# Mutations in a nanobody against a Chloroflexota cupin

The target was a Cupin type-2 domain-containing protein from Chloroflexota.

Target sequence: MVHCTLSPGSISQAVRHKSVEELWFIIQGSGQFWRKNANDSTIVKIAKGTSLNIPKNVDFQFRNDGNIELVAIIVTIPPWPGNNEAITSKGPWEVRNLQ

Starting nanobody, numbered sequentially along the chain: EVQLVESGGGLVQPGGSLRLSCTTSTSDSSFSDLGWYRQAPGKQRELVASIMNGVVKMYADSMKGRFTISRDNARNTVFLEMNNLTTEDTAVYYCNAGGYYSSDDGDDYWGQGTQVTVSS

Backbone model:
Amino acid sequence: MVHCTLSPGSISQAVRHKSVEELWFIIQGSGQFWRKNANDSTIVKIAKGTSLNIPKNVDFQFRNDGNIELVAIIVTIPPWPGNNEAITSKGPWEVRNLQ
Amino acid sequence: EVQLVESGGGLVQPGGSLRLSCTTSTSDSSFSDLGWYRQAPGKQRELVASIMNGVVKMYADSMKGRFTISRDNARNTVFLEMNNLTTEDTAVYYCNAGGYYSSDDGDDYWGQGTQVTVSS
Repeated sequence: MVHCTLSPGSISQAVRHKSVEELWFIIQGSGQFWRKNANDSTIVKIAKGTSLNIPKNVDFQFRNDGNIELVAIIVTIPPWPGNNEAITSKGPWEVRNLQ
Repeated sequence: EVQLVESGGGLVQPGGSLRLSCTTSTSDSSFSDLGWYRQAPGKQRELVASIMNGVVKMYADSMKGRFTISRDNARNTVFLEMNNLTTEDTAVYYCNAGGYYSSDDGDDYWGQGTQVTVSS
């Protein structure tokens, strides 16, 4: 189980995970979350109390639309194996690195 | 050839603090992800903290609030500030570097590790 944070105004790199699935629970902040499998592409608003899942091989990208840190608790199944797990994909937003 | 150089480990009393650092061997490295893992005797290696693409920070739940990860991109260095250490934090701490890949042809890299010992 991990805490994930994203700075205000930032947008993550779109990726898919090759071996893990994730359960997300948003505990702070607000933004948008994109997921795509072969046939479906969805964007949903996220805020404190939002929960969602990311199966392996599903593309996802998320963004912090607020002025405070976006914080999620994530459970990875199986445990996170290291930094070679994520495969870059193309999402609806360009990456934005704000501090 | 990429090498990761860890430093900052050592012996510290419970309640103490340490700062670990990890520097890559090349300033041209395009590593998007840098992080810390640890392994205690008889246990599996576990994530401590990671910075992904400079903007996404991940912390193991048990370290949240005590440990802070940061990155100095100009020096290709990642830091781990460890506060309020307990004997359960005793482990070898490994730096790990990698990136996002569009295929399976990429590798990640591990340092040799730095020992942290919390003992009274």

All structures and binding outcomes here were computed rather than measured.

## Step 1: Y59→V and Y100→F

In the starting design, the first reference, CDR2's Y59 hydrogen-bonded backbone to backbone with target H3, and CDR3's Y100 lay against target Q13 and T88. Replacing both weakened predicted binding. The variant could not be placed reliably, leaving the cause unclear.

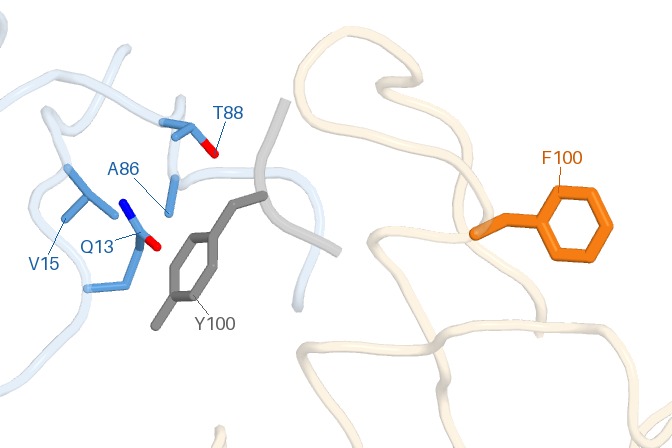
Y100→F, overlaid on the earlier pose near target Q13, V15, A86 and T88, with the old side chain gray, the new orange and the target blue. In every panel, a dashed line is a polar contact in that particular model; the text counts only contacts that most of the models share.

## Step 2: G54→D

G54 in CDR2 had no lasting target contact. With aspartate there, predicted binding improved greatly, and this variant became the reference. D54 only grazed target Q99, but binder M58 gained contact with target W80, and binder D108 bonded to the backbone of target N83. Replacing a flexible glycine may have steadied the loop.

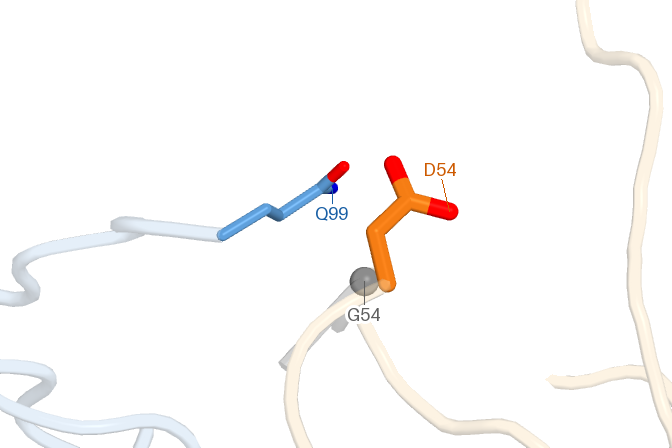
G54→D beside target Q99.

## Step 3: D108→N

D108 in CDR3 bonded to the backbone of target N83 and rested against N83 and N84. With asparagine, predicted affinity moved downward. N108 still bonded to N83 but left N84, and the backbones of binder D33 and N96 lost their bonds to N83. The carboxylate probably organized this polar cluster better than an amide.

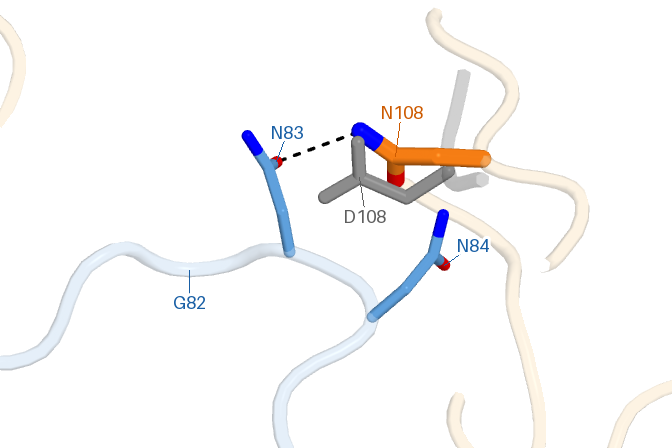
D108→N near target G82, N83 and N84.

## Step 4: Y100→F

Binder Y100 now covered target Q13, V15, A86 and T88. The predicted outcome of removing its hydroxyl was essentially unchanged affinity, and the reference stayed. F100 kept Q13 and T88, suggesting that the ring mattered most. This cast suspicion on Y59→V in step 1, although the background differed.

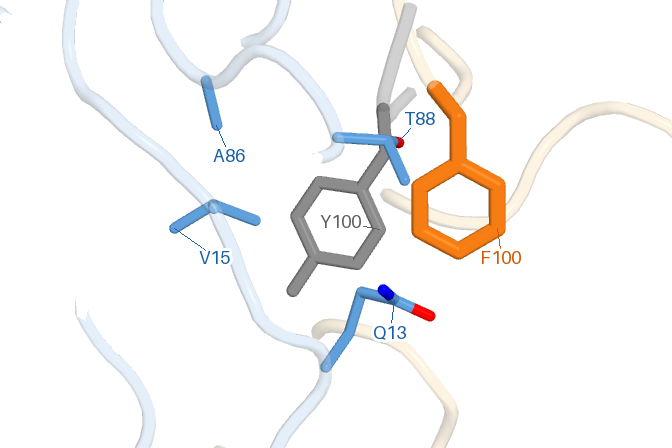
Y100→F with target Q13, V15, A86 and T88.

## Step 5: Y101→L and D107→G

In CDR3, Y101 touched target N84 and bonded through its backbone to A86 and T88, while D107 brushed N84. Compared with the reference, the double mutant lost predicted affinity. Neither new residue held a contact, and binder Y100 left target Q13. The loop may have loosened through either mutation.

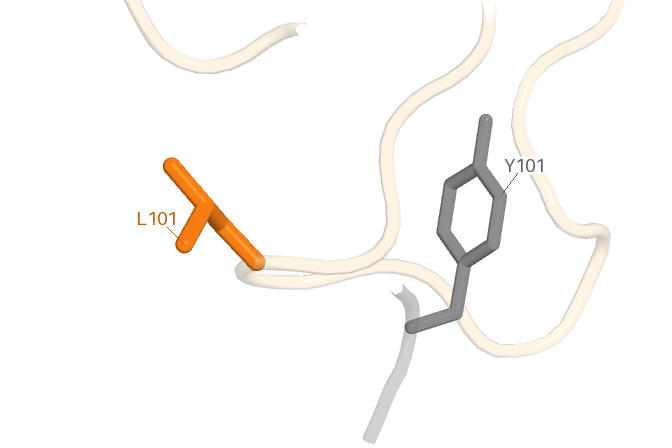
Y101→L, with the old binder overlaid on the new pose and no target residue close enough to draw.

## Step 6: Y101→G

This mutation removed the ring from binder Y101, whose backbone paired with target A86 and T88. It preserved predicted binding but was not kept. G101 made no persistent contact, so those interactions seemed dispensable, and the loss in step 5 more likely involved D107→G or leucine itself.

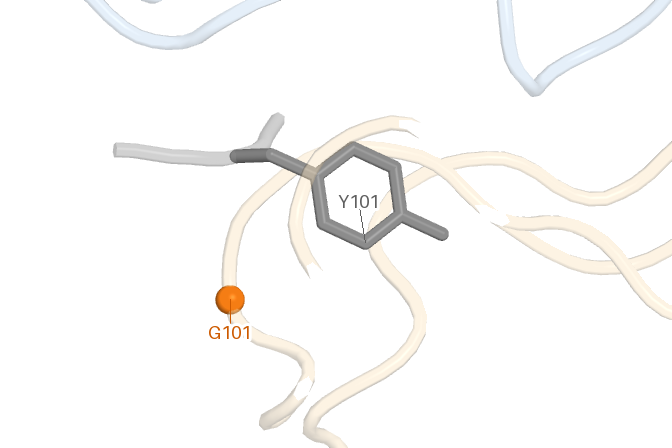
Y101→G, with the old binder overlaid on the new pose and no target residue within drawing range.

## Step 7: S103→D

S103 in CDR3 just reached target I87. With aspartate, predicted binding held, and the reference remained. D103 had no regular partner, and binder Y100 lost target V15 and A86. The position was probably exposed enough to accept a charge.

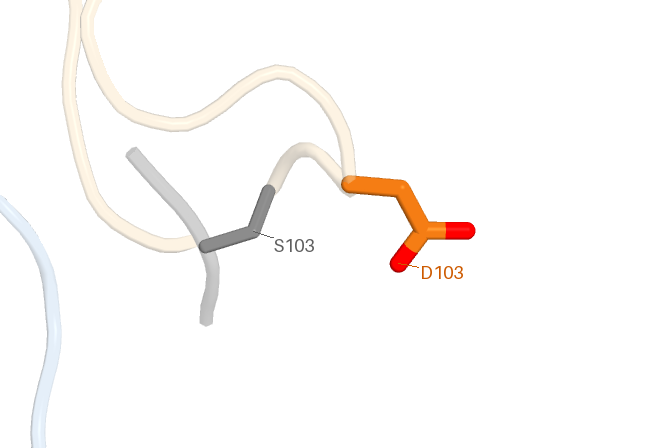
S103→D, with the old binder overlaid on the new pose and no target residue near enough to show.

## Step 8: G98→N

G98 in CDR3 lightly touched target N83. Asparagine sent predicted affinity downward. N98 met target N84, but binder D33 lost its backbone bond to N83, and binder M52 and M58 left target W80. The amide side chain may have crowded this loop of the target.

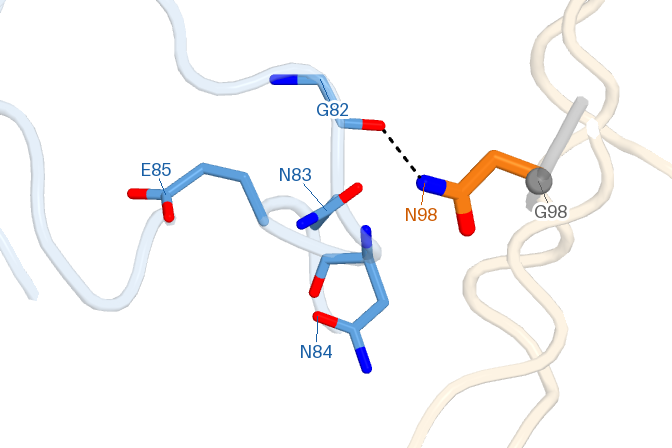
G98→N near target G82, N83, N84 and E85.

## Step 9: G106→H

G106 in CDR3 skimmed target K18 and N84. For histidine, the prediction was little change in affinity, and it was not adopted. H106 only brushed N84, and binder D108 lost its backbone partner at target N83. The ring apparently found room but no useful interaction.

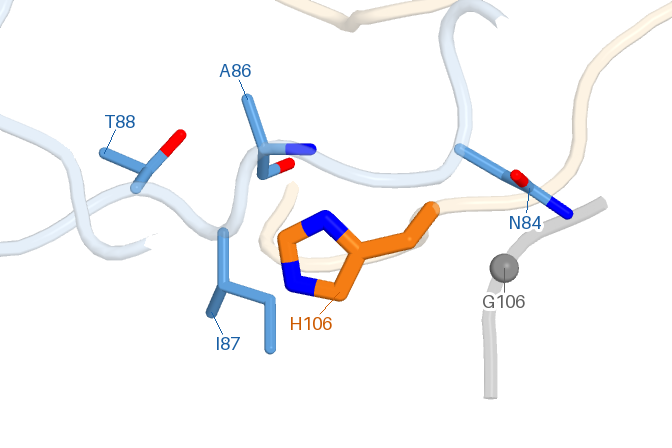
G106→H near target N84, A86, I87 and T88.

## Step 10: N53→V

N53 in CDR2 made glancing contact with target Q13 and N97. Against the reference, the valine variant showed a large loss of predicted affinity. V53 still grazed N97, and binder D33 lost its backbone bond to target N83. These small changes did not explain the drop; branched valine may have distorted the CDR2 turn.

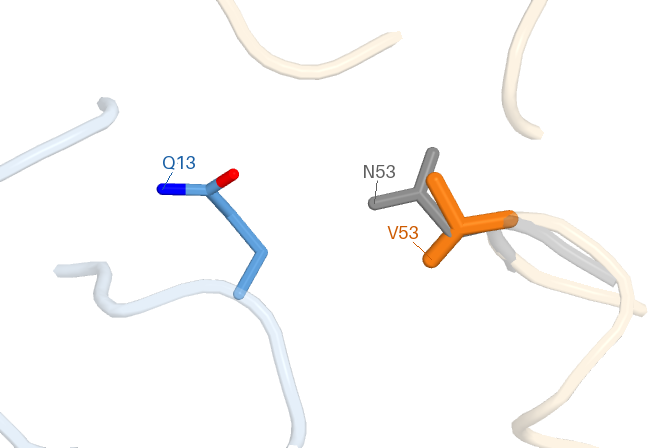
N53→V beside target Q13.

## Step 11: M58→Y and Y100→T

M58 in CDR2 nestled against target C4 and W80, and binder Y100 spanned target Q13, V15, A86 and T88. Together the mutations weakened predicted binding. Y58 kept C4 but traded W80 for I74, T100 only skimmed T88, and several bonds to target N83 disappeared. Losing either the flexible methionine or the broad ring could have been responsible.

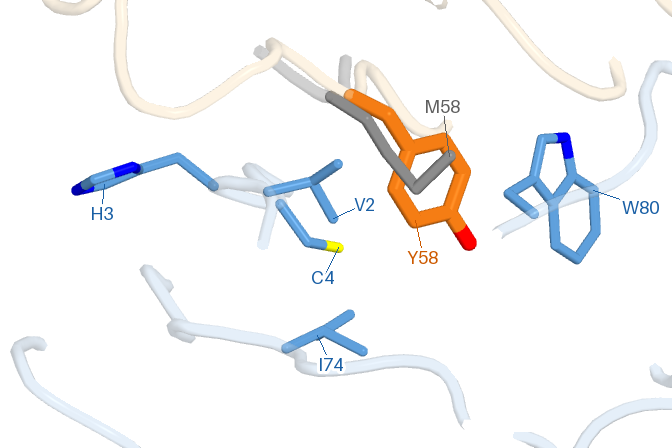
M58→Y among target V2, H3, C4, I74 and W80.

## Step 12: D33→A and G98→A

D33 in CDR1 leaned on target N83 and bonded to it through its backbone, while binder G98 grazed it. With both alanines, predicted binding improved, and the pair joined G54→D in the reference. Both touched N83, A98 also reached N84, and framework Y37 gained hydrogen bonds to N83, although binder G99 and D108 lost theirs. Small methyl groups may have seated N83 more snugly, but neither mutation was tested alone.

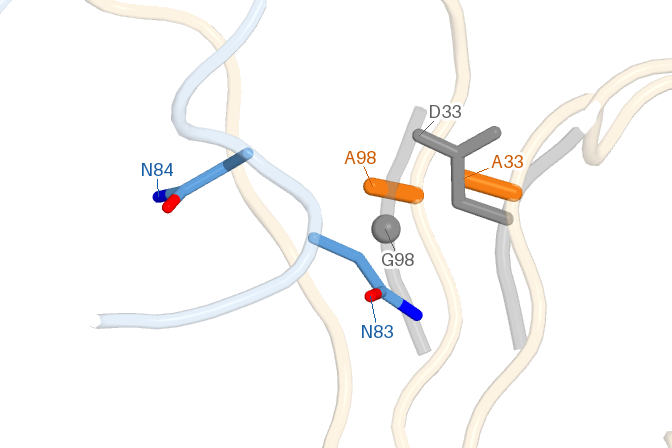
D33→A and G98→A around target N83 and N84.

## Step 13: S102→L and D104→E

In CDR3, S102 brushed target I87 and T88, while D104 touched K18 and I87 and bonded to K18 through its backbone. Predicted affinity fell with the pair. E104 kept that bond, but L102 made no stable contact and binder Y101 lost a bond to target T88, suggesting a shifted loop.

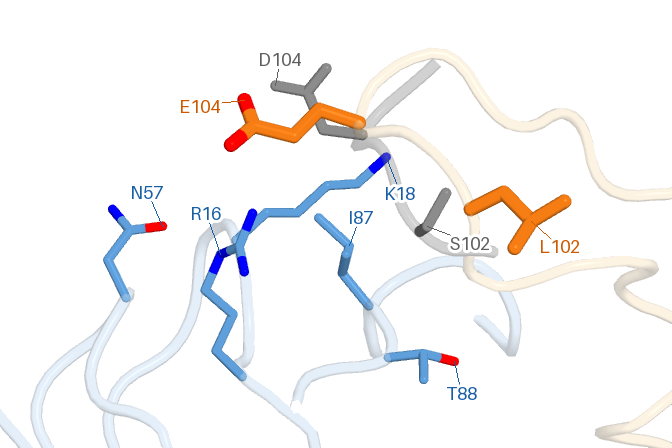
S102→L and D104→E near target R16, K18, N57, I87 and T88.

## Step 14: N96→Y

N96 in CDR3 hydrogen-bonded to target N83 through both side chain and backbone. The predicted outcome for tyrosine was a large loss of affinity. Y96 only grazed target G82 and N83, binder A33 left N83, and binder Y37 left target W80. The ring probably could neither fit the space nor replace the amide's paired donor and acceptor.

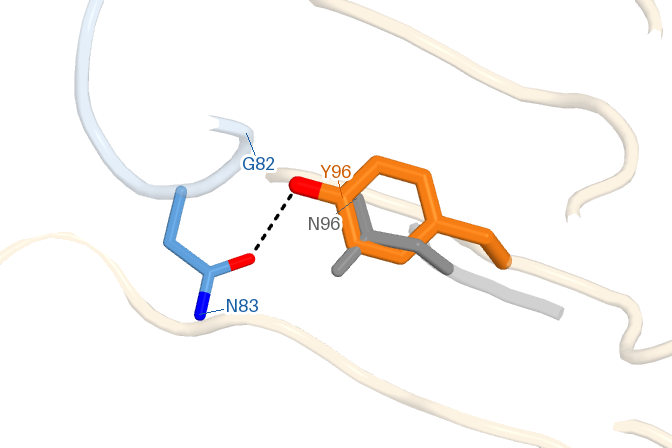
N96→Y beside target G82 and N83.

## Step 15: A33→T and Y101→R

Binder A33 rested on target N83, and binder Y101 held target T88 through its backbone. Relative to the reference, this variant had lower predicted affinity. Both new residues kept those contacts, but binder S50 and N96 lost bonds to N83. Crowding by threonine was plausible, though arginine could not be excluded.

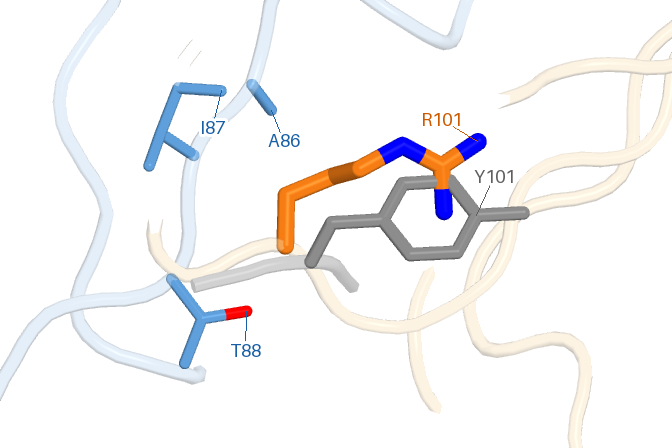
Y101→R near target A86, I87 and T88.

## Step 16: D104→A and D108→N

Binder D104 lay against target K18 and I87, and binder D108 against target N84. Removing both charges greatly weakened predicted binding. A104 kept only its backbone bond to K18, N108 scarcely reached N84, and binder L47 and M58 left target W80. D108→N had already hurt in step 3, and losing an acid near K18 may have added to the cost.

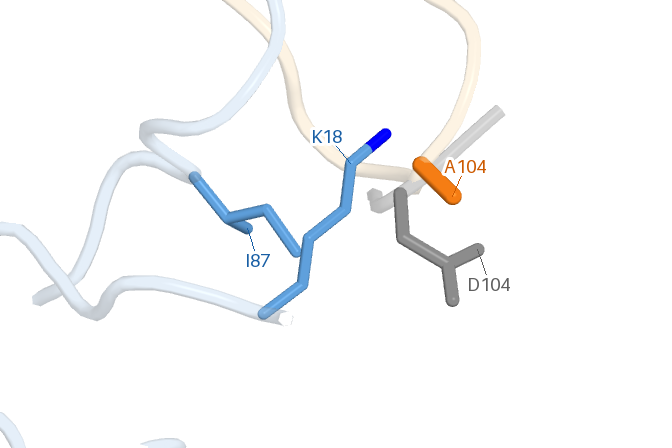
D104→A beside target K18 and I87.

## Step 17: D104→E

Binder D104, next to target K18 and I87, was lengthened on its own. Predicted binding held, and the reference stayed. E104 touched both residues without the backbone bond to K18. Either acid seemed acceptable, implicating S102→L, or the combination, in step 13.

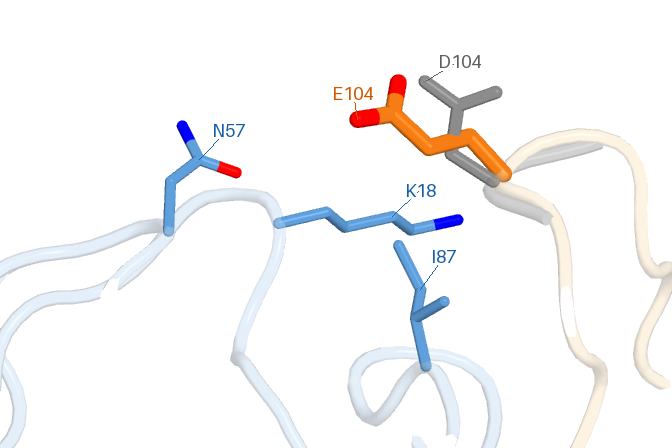
D104→E near target K18, N57 and I87.

## Step 18: K57→H and N96→V

K57 in CDR2 paired its backbone with target T5, and binder N96 gripped target N83. Predicted affinity dropped steeply. H57 kept the pairing, whereas V96 lost the hydrogen bonds to N83, and binder Y37 lost packing against target W80 and G82. The resemblance to step 14 pointed to the missing amide at 96.

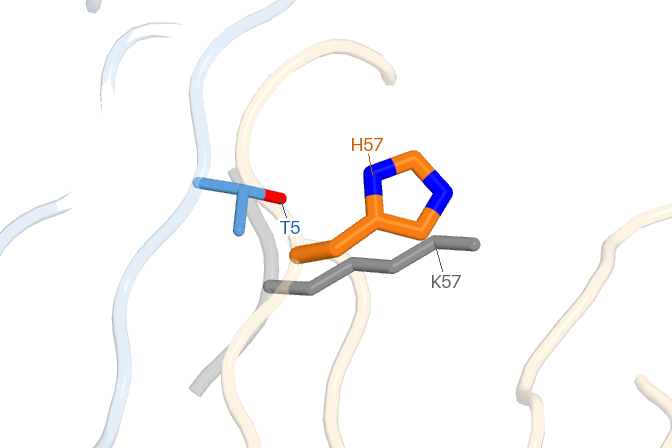
K57→H beside target T5.

## Step 19: S32→D

S32 in CDR1 had no consistent target contact. Aspartate left predicted affinity about the same and was not kept. D32 also found no partner, as expected outside the interface.

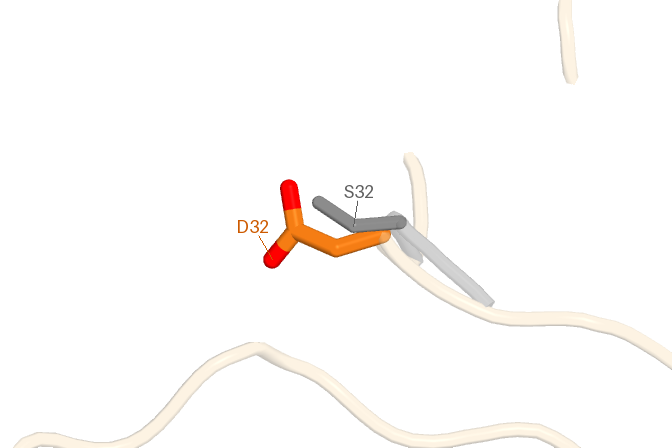
S32→D, with no target residue close enough to draw.

## The final design

The best design came from step 12 and carried D33→A, G54→D and G98→A. Its predicted binding far exceeded that of the start, and its interface was modelled with confidence.

Final sequence: EVQLVESGGGLVQPGGSLRLSCTTSTSDSSFSALGWYRQAPGKQRELVASIMNDVVKMYADSMKGRFTISRDNARNTVFLEMNNLTTEDTAVYYCNAAGYYSSDDGDDYWGQGTQVTVSS

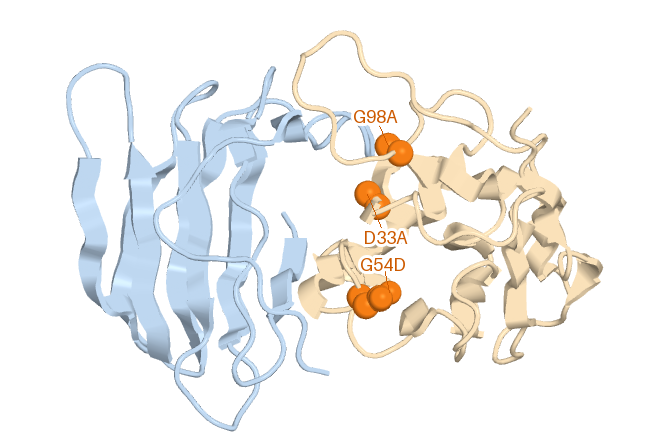
The final complex, with the target pale blue, the binder pale orange and the side chains that differ from the start as orange spheres.

## What the predictions favored

The predictions centered on the target loop from W80 to N84. They favored binder N96, Y37 and S50 as hydrogen-bond partners for target N83, with alanines at 33 and 98 beside it and D108 against target N84. Target W80 was flanked by the large side chains of binder Y37, L47 and M58.

In and beside CDR2, the backbones of binder V55, K57, Y59 and D61 paired with target S7, T5, H3 and M1, while V55 and V56 supplied hydrophobic contact with target L6 and F62. The predictions preferred aspartate to glycine at binder 54 and asparagine to valine at 53, despite few direct contacts. In CDR3, they were consistent with an aromatic ring at 100, against target Q13 and T88, and either acid at 104, near target K18.

The mutations to avoid on these predictions were replacements of N96, along with N53→V, G98→N and D108→N. Y59→V, S102→L and A33→T were suspect but never isolated. Binder positions 32, 103 and 106 accepted the substitutions tried, and 101 accepted glycine, all without predicted gain.